Designing a minibinder against Galdieria Pcc1

The target is Pcc1, a small protein from Galdieria annotated as a transcription factor.

Target sequence: MESESSTWPCYEEHWVPFASPDLALVALKSIQADPELRPNQVKRILSVQDNSLHVQLYAKDERALRMALQSLQQMIYVVQTAITWFSTDYWKTAA

Starting binder, 65 residues in three helices: SSERDRREASREGREIVRKLKRAGDDPEARRRVIEEARRLLEKWRRRGVPPAVVLLYEVLIELAQ

Here is the predicted structure of the unmutated complex.
Amino acid sequence: MESESSTWPCYEEHWVPFASPDLALVALKSIQADPELRPNQVKRILSVQDNSLHVQLYAKDERALRMALQSLQQMIYVVQTAITWFSTDYWKTAA
Amino acid sequence: SSERDRREASREGREIVRKLKRAGDDPEARRRVIEEARRLLEKWRRRGVPPAVVLLYEVLIELAQ
């Protein structure tokens, strides 16, 4: 049984929708620029799929997972707020 | 204290968005506004503001590019 134990026993998966793949990519780049404070206790995998930011969080224990989730939620809120400020026009001009 | 900084940072961030809207597709005008945003980001970093404030400006700069 020990050989089948998970290295990361705590796991959560989230899909955060955005208006476009380009906006999901902005979220990915911005959040990835913020370094993970505890890389030995939390593994954070971000990717863009369609219009969504796909988030996978692995953690050594429930406390580390909860802290990582709270931090991520705050970062996503900031991203969404900044996007709202741009929502009226200037994100992209038509070619 | 830190709430005052957050309000000021938010106000300055919205002003960056307004300047980008006025710059439109003019590459030189947009570049100048992005440079102003980077200067504001460095100002706020030196003040030791919460990470959320720094992230706000990183997102604005990424959106502007």

The site is mostly helical, with the target's Val26, Lys29 and Ser30 lying alongside a hydrophobic stretch that includes Met75, Val78, Val79, Ala82, Ile83, Trp85 and Phe86. The binder lays helix 3 across this surface, while its helix 1 meets the two aromatic residues.

Nothing here is measured experimentally; all structures and binding effects are computational predictions. Each design makes one substitution in the best binder so far, called the baseline.

1. Introducing L63A into the binder sharply lowers its predicted affinity. Leu63, on helix 3, nestles among the target's Val26, Ala82, Ile83 and Phe86, and with alanine there is no reliably modelled complex. A lone methyl group probably leaves this hydrophobic hollow unfilled. The starting binder remains the baseline.

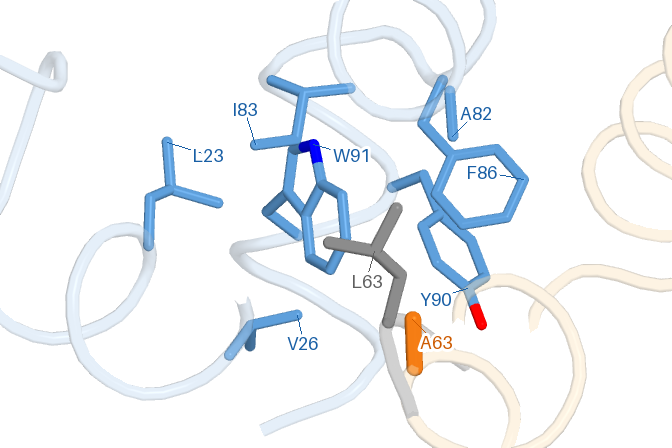
L63A, with the old side chain in gray, the new one in orange and target residues, including Val26, Ala82, Ile83 and Phe86, in blue. Only one of the repeated predictions is pictured each time, with dashes for its possible hydrogen bonds; some don't hold up in repeat predictions, and the text doesn't count them.

2. In the L60I variant, the binder's modelled hold on the target is much stronger. Both side chains reach from helix 3 to the target's Trp85 and Phe86, so the contacts alone don't explain the gain. Isoleucine branches closer to the backbone and may fit the rings more snugly. This design becomes the baseline.

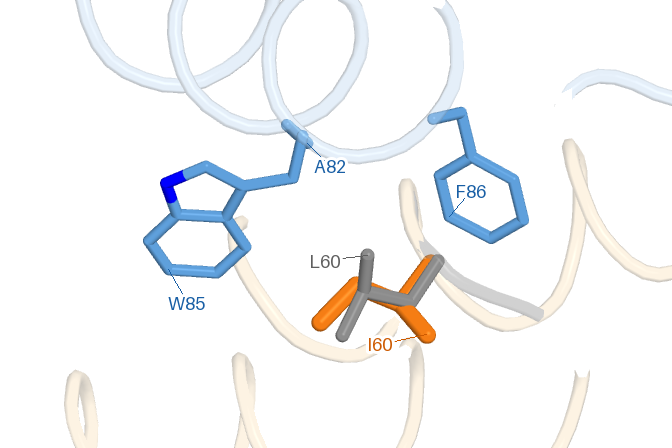
L60I beside the target's Ala82, Trp85 and Phe86.

3. Introduce E58H and what you get is an improvement in predicted binding. Glu58 on helix 3 only grazes the target's Ser30 and Ala33, whereas histidine rests against both. Binder Val59 also picks up target Ser30, and binder Lys21 reaches target Trp91. A flat ring plausibly covers these small residues better than a charged carboxylate does. E58H is carried forward.

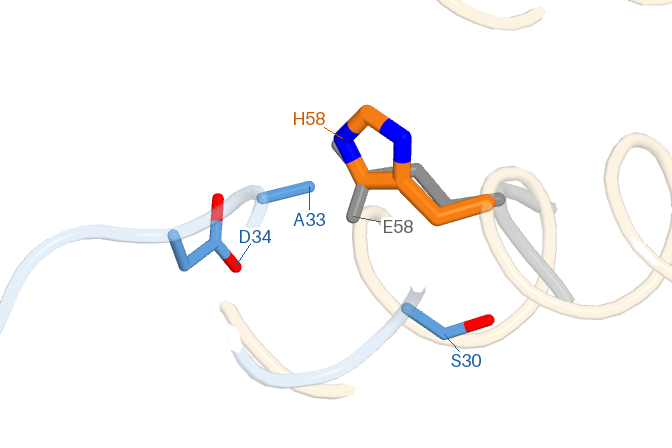
E58H near the target's Ser30, Ala33 and Asp34.

4. Once V59Y is introduced, the computed interaction weakens greatly. Val59 sits midway along helix 3, against the target's Ser30, Val79 and Ala82, and the tyrosine variant cannot be placed with confidence. The ring is probably too large for the space between the helices. Valine stays.

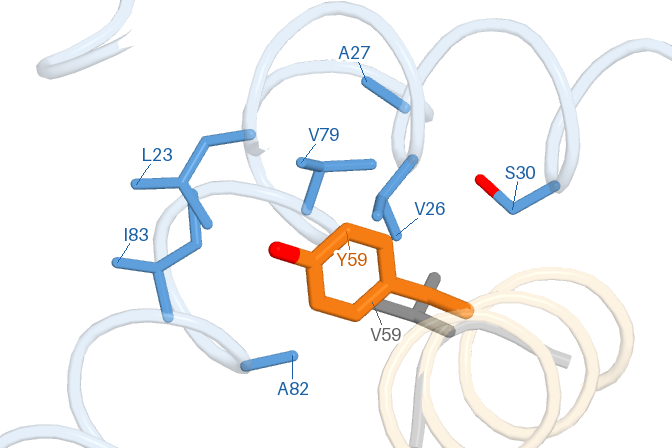
V59Y among target residues including Ser30, Val79 and Ala82.

5. Introducing L56Q is expected to lower binding. Leu56 on helix 3 spans the target's Val78 and Trp85, but glutamine keeps only Trp85. The binder's Val17 and Ile60 lose that tryptophan too, and its Leu63 loses target Ala82. A polar amide seems a poor match for this greasy patch, and it is not kept.

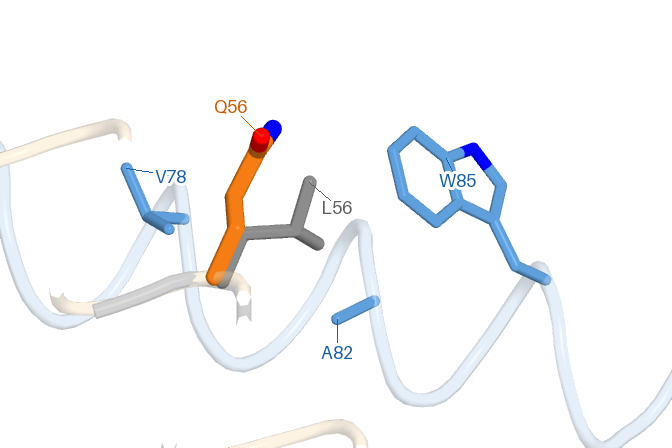
L56Q with the target's Val78, Ala82 and Trp85.

6. The prediction for L55W: strongly affinity-reducing. Leu55 on helix 3 contacts the target's Ser30, Ile31, Met75 and Val78. Tryptophan retains the last two, reaches target Gln74 and hydrogen-bonds to target Asp34, but gives up Ser30 and Ile31. The new contacts apparently cannot replace leucine's fit, and the baseline stands.

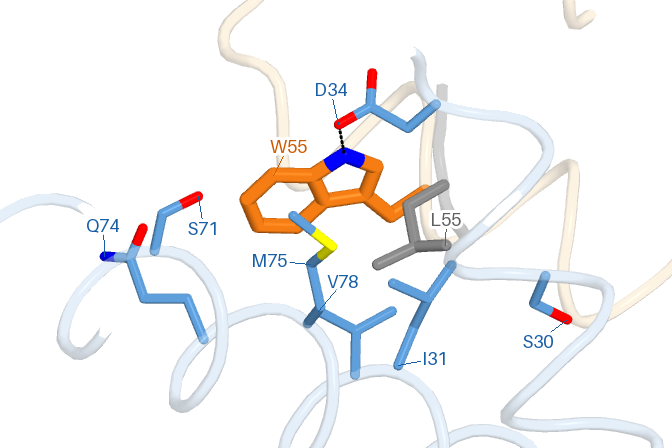
L55W amid target residues including Ser30, Ile31, Asp34, Gln74 and Met75.

7. Introducing G13N into helix 1 lowers the binder's computed affinity. Gly13 brushes the target's Trp85, while asparagine finds no lasting partner. The binder's Arg14 and Ile60 lose Trp85, and its Val59 loses target Ser30, suggesting that the added side chain disturbs how the helices sit. Glycine is retained.

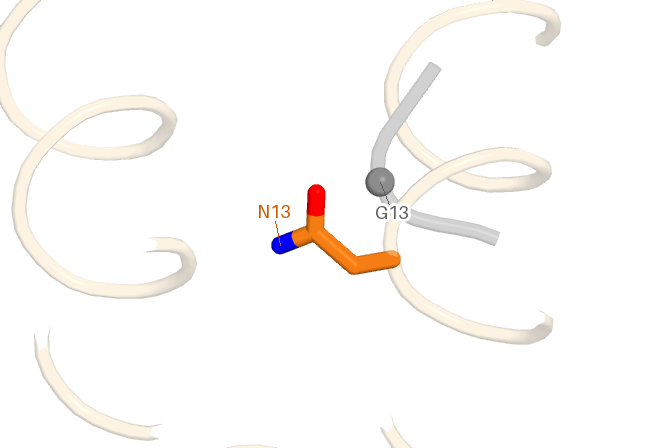
G13N, with no target residue close enough to be drawn.

8. In the A52Q variant, the predicted hold on the target is essentially unchanged. Ala52 on helix 3 skims the target's Gln74 and Val78; glutamine hydrogen-bonds to the first and leans on the second. At the rim of the site, that bond may merely replace one with water. The baseline keeps alanine.

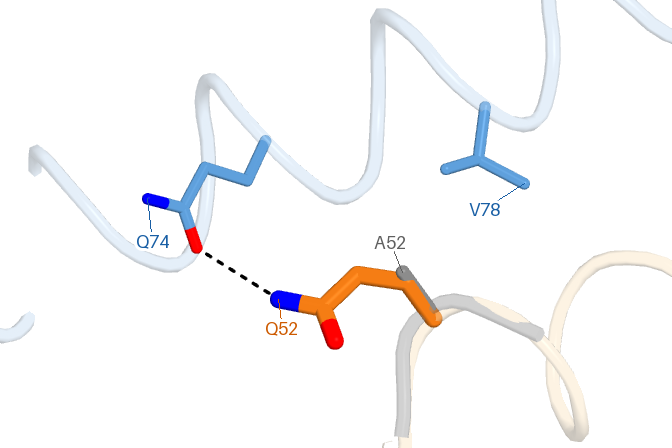
A52Q next to the target's Gln74 and Val78.

9. Introduce V59G and you get a steep decline in modelled binding. Removing the side chain that meets the target's Ser30, Val79 and Ala82 leaves no convincing bound arrangement. Glycine likely opens a cavity and loosens helix 3, so the substitution is dropped.

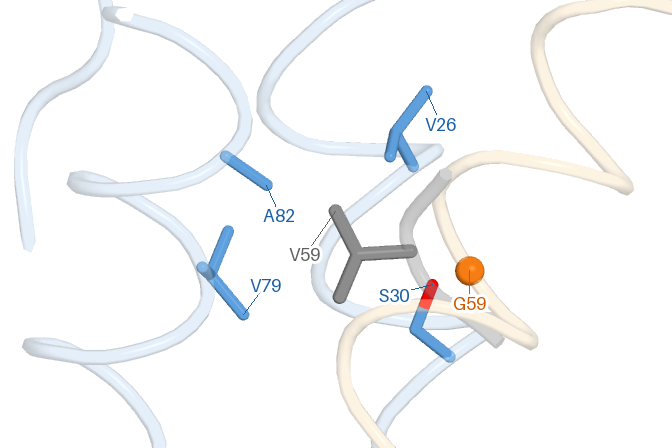
V59G laid onto the baseline's pose, with the target's Val26, Ser30, Val79 and Ala82.

10. Once V59W is introduced, the predicted interaction weakens drastically. Valine's packing against the target's Ser30, Val79 and Ala82 again gives way to an uncertain complex. Taken with tyrosine and glycine, this suggests a space that must be filled but cannot take a large ring. Valine remains.

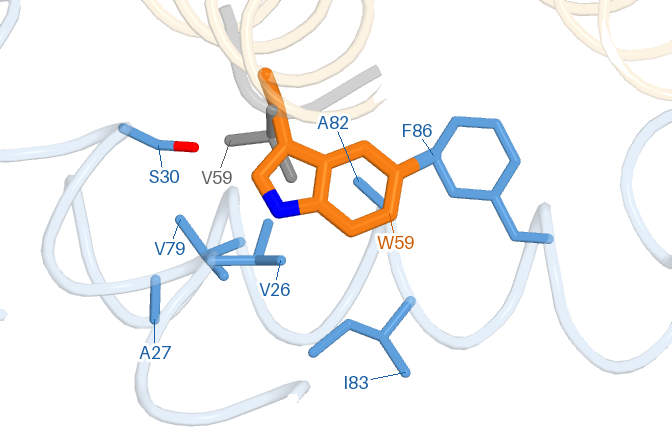
V59W among target residues including Val26, Ser30, Val79 and Ala82.

11. Introducing S10F is predicted to raise binding. Ser10 on helix 1 hardly reaches the target's Trp85, whereas phenylalanine lies against it, presumably burying more of the aromatic surface. Farther away, target Asp34 gains a salt bridge from binder Arg45 and a hydrogen bond from binder His58, which may also contribute. S10F joins the baseline.

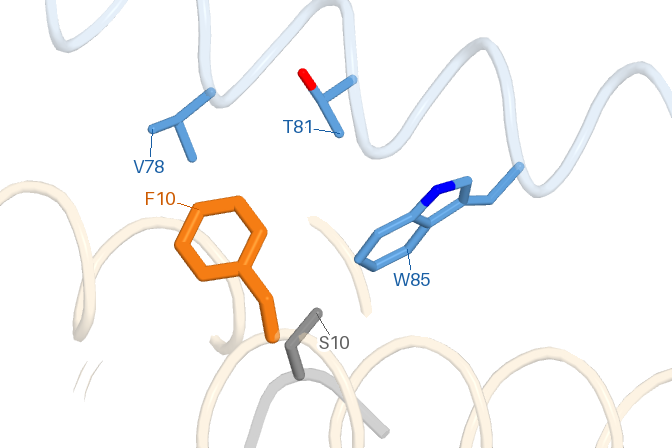
S10F near the target's Val78, Thr81 and Trp85.

12. The computed effect of H58Q: affinity-reducing. Histidine covers the target's Ser30 and Ala33 and hydrogen-bonds to its Asp34. Glutamine makes only glancing contact with the first two and loses the bond, and the salt bridge from binder Arg45 goes too. Like the original glutamate, it seems unable to stand in for the ring. Histidine stays.

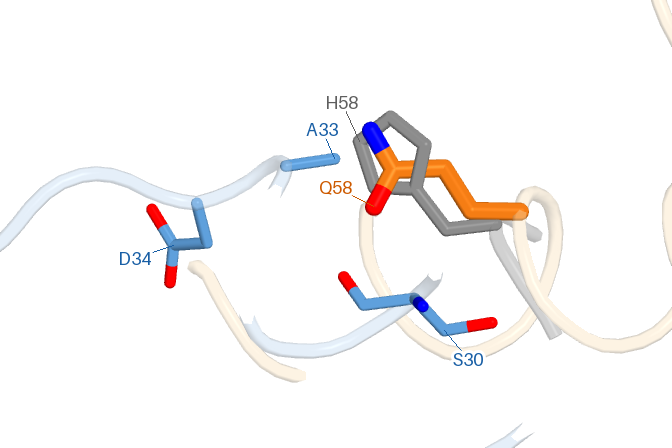
H58Q beside the target's Ser30, Ala33 and Asp34.

13. Introducing L55Y into the binder greatly lowers its modelled affinity. Tyrosine keeps the target's Met75 and Val78 but, like tryptophan, loses Ser30 and Ile31. The binder's Arg45 and His58 also let go of target Asp34. Large aromatics appear unable to settle where leucine does, so the baseline is unchanged.

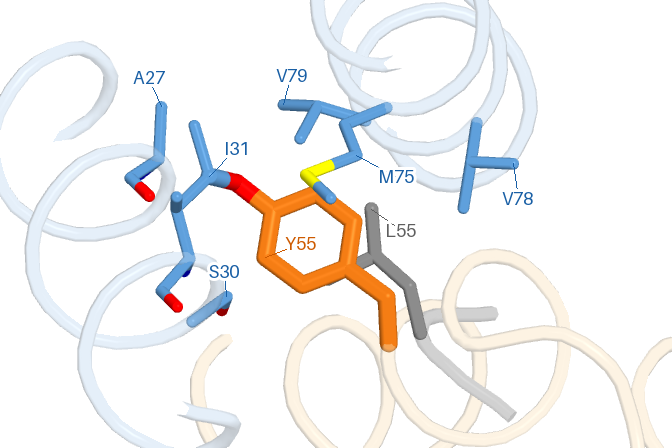
L55Y with target residues including Ser30, Ile31, Met75 and Val78.

14. In the L56M variant, the binder's expected hold is weaker. Methionine touches the target's Val78 and Trp85 just as leucine does. Binder Leu55 gains target Val79, but binder His58 loses its bond to target Asp34 and binder Leu63 leaves target Ala82. Shape probably matters here as well as hydrophobicity, and leucine is kept.

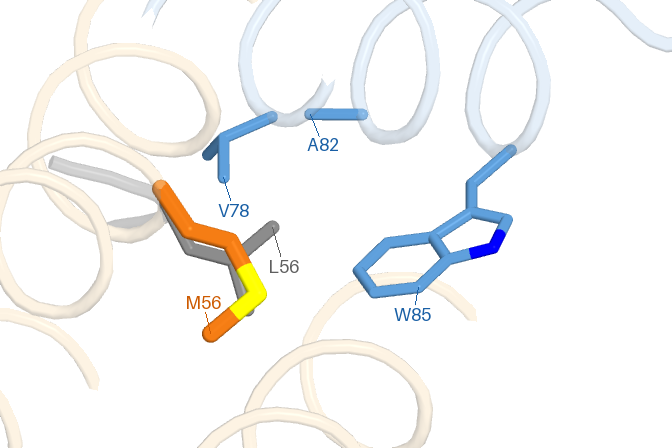
L56M near the target's Val78, Ala82 and Trp85.

15. Introduce A52Y and you get no real shift in predicted binding. Tyrosine rests on the target's Gln74 and Val78, which alanine scarcely reaches. As with glutamine, extra contact at this rim seems to add little, and the substitution is not adopted.

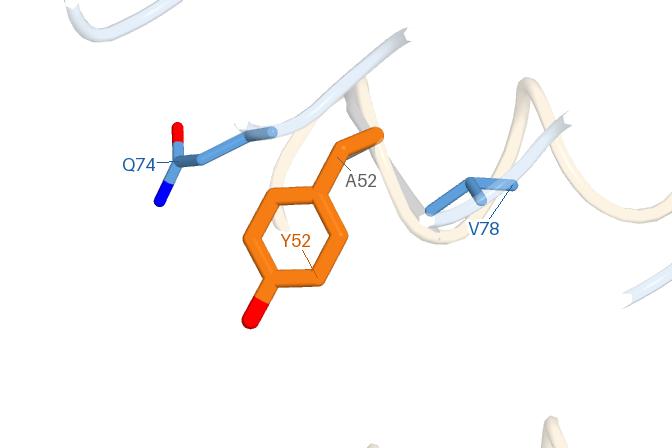
A52Y alongside the target's Gln74 and Val78.

16. Once D25A is introduced, the modelled interaction persists largely unaltered. Neither aspartate nor alanine at this binder loop position makes sustained contact with the target, which probably explains why the charge is dispensable. The baseline keeps Asp25.

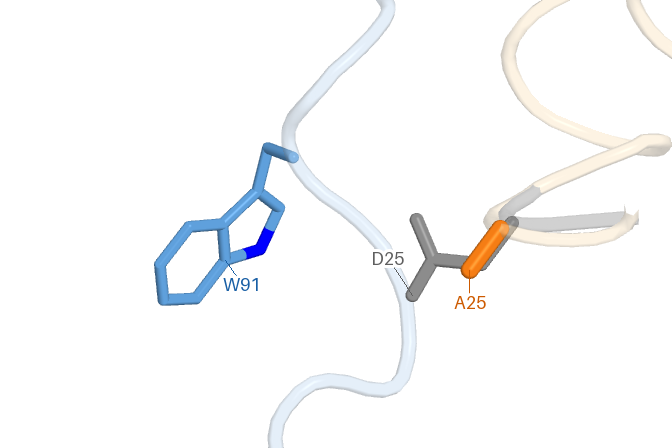
D25A with the target's Trp91.

17. Introducing K21R is expected to leave binding about the same. Lys21 on helix 1 lies against the target's Asp89, and arginine adds target Tyr90. Both side chains are long and positively charged, so they likely serve equally well at this edge. Lysine stays.

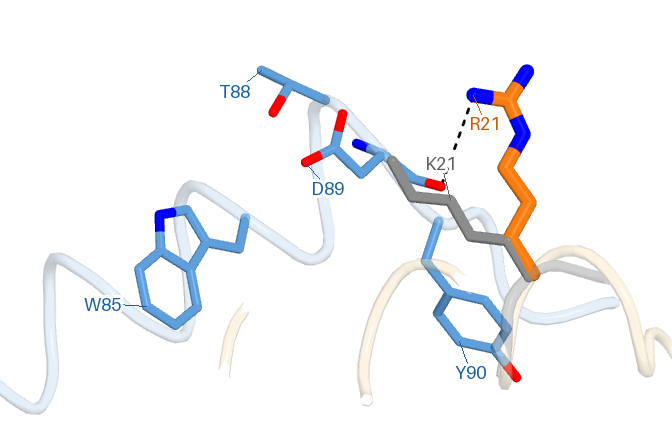
K21R near the target's Trp85, Thr88, Asp89 and Tyr90.

18. The prediction for I60M: strongly affinity-reducing. Isoleucine engages the target's Trp85 and Phe86, while methionine holds only Phe86. Despite some new contacts elsewhere, the binder's Val17, Val59 and Leu63 lose target Trp85, Ser30 and Ala82, respectively. Isoleucine may brace this region better than either methionine or leucine, and it is retained.

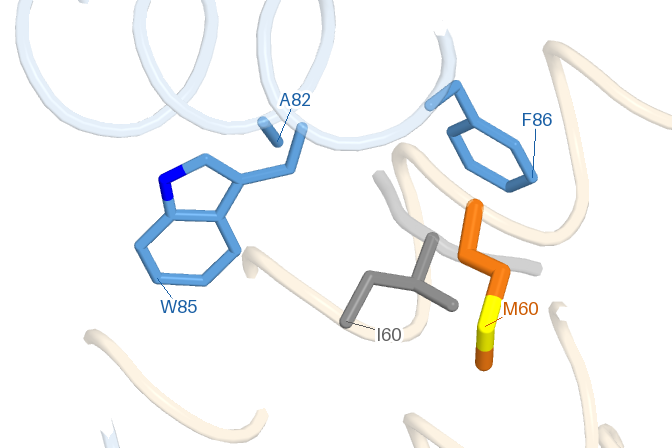
I60M beside the target's Ala82, Trp85 and Phe86.

19. Introducing A64F near the end of helix 3 lowers predicted affinity. Phenylalanine presses on the target's Phe86, which alanine only brushes, and binder Lys21 gains polar links to target Thr88 and Asp89. However, the binder's Arg14 and Val17 lose target Trp85, and its Leu20 loses Phe86. The ring may crowd helix 1 aside. Alanine stays.

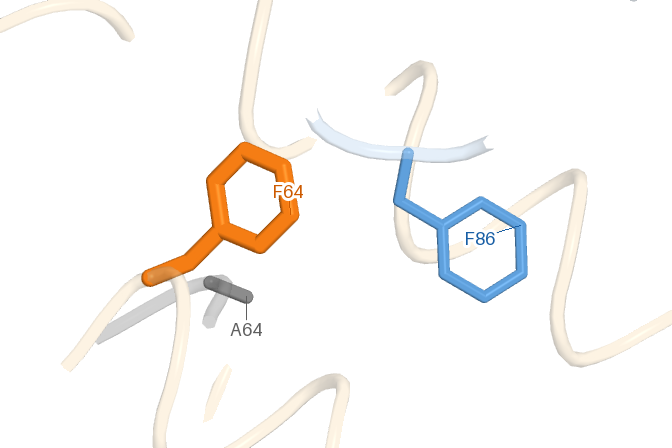
A64F next to the target's Phe86.

The best design overall is design 11, L60I+E58H+S10F. It is predicted to bind far better than the starting binder, and its interface is modelled with confidence.

Final sequence: SSERDRREAFREGREIVRKLKRAGDDPEARRRVIEEARRLLEKWRRRGVPPAVVLLYHVIIELAQ

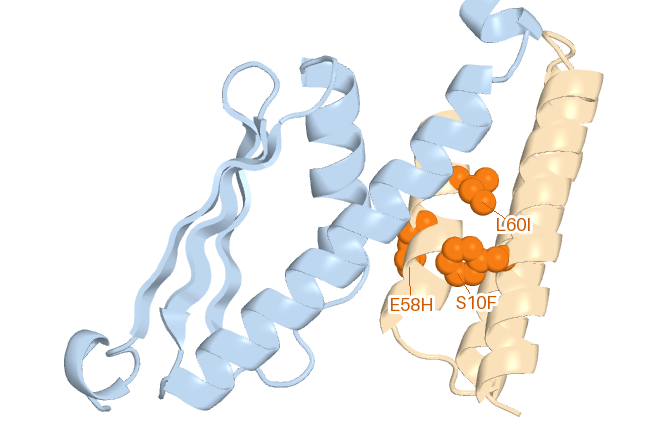
The final complex, with the target in pale blue, the binder in pale orange and the side chains of L60I+E58H+S10F as orange spheres.

What the predictions favor against Pcc1 is a closely fitted aliphatic face on helix 3. That means leucine at 55 for the target's Ile31, Met75 and Val78, leucine at 56 between its Val78 and Trp85, compact valine at 59 over its Val79 and Ala82, and leucine at 63 by its Val26 and Ile83.

The target's Trp85 and Phe86 are best served by isoleucine at binder position 60, with Phe10, Arg14, Val17 and Leu20 closing in from helix 1. On the more polar side, the predictions prefer histidine at 58, which covers the target's Ser30 and Ala33 and joins binder Arg45 in holding target Asp34.

The substitutions tried at binder positions 21, 25 and 52 make little predicted difference. Those to avoid are large aromatics at 55, 59 and 64, trimmed side chains at 59 and 63, flexible replacements at 56, 58 and 60, and asparagine at 13. In these models, a new contact is seldom worth disturbing the packing already in place.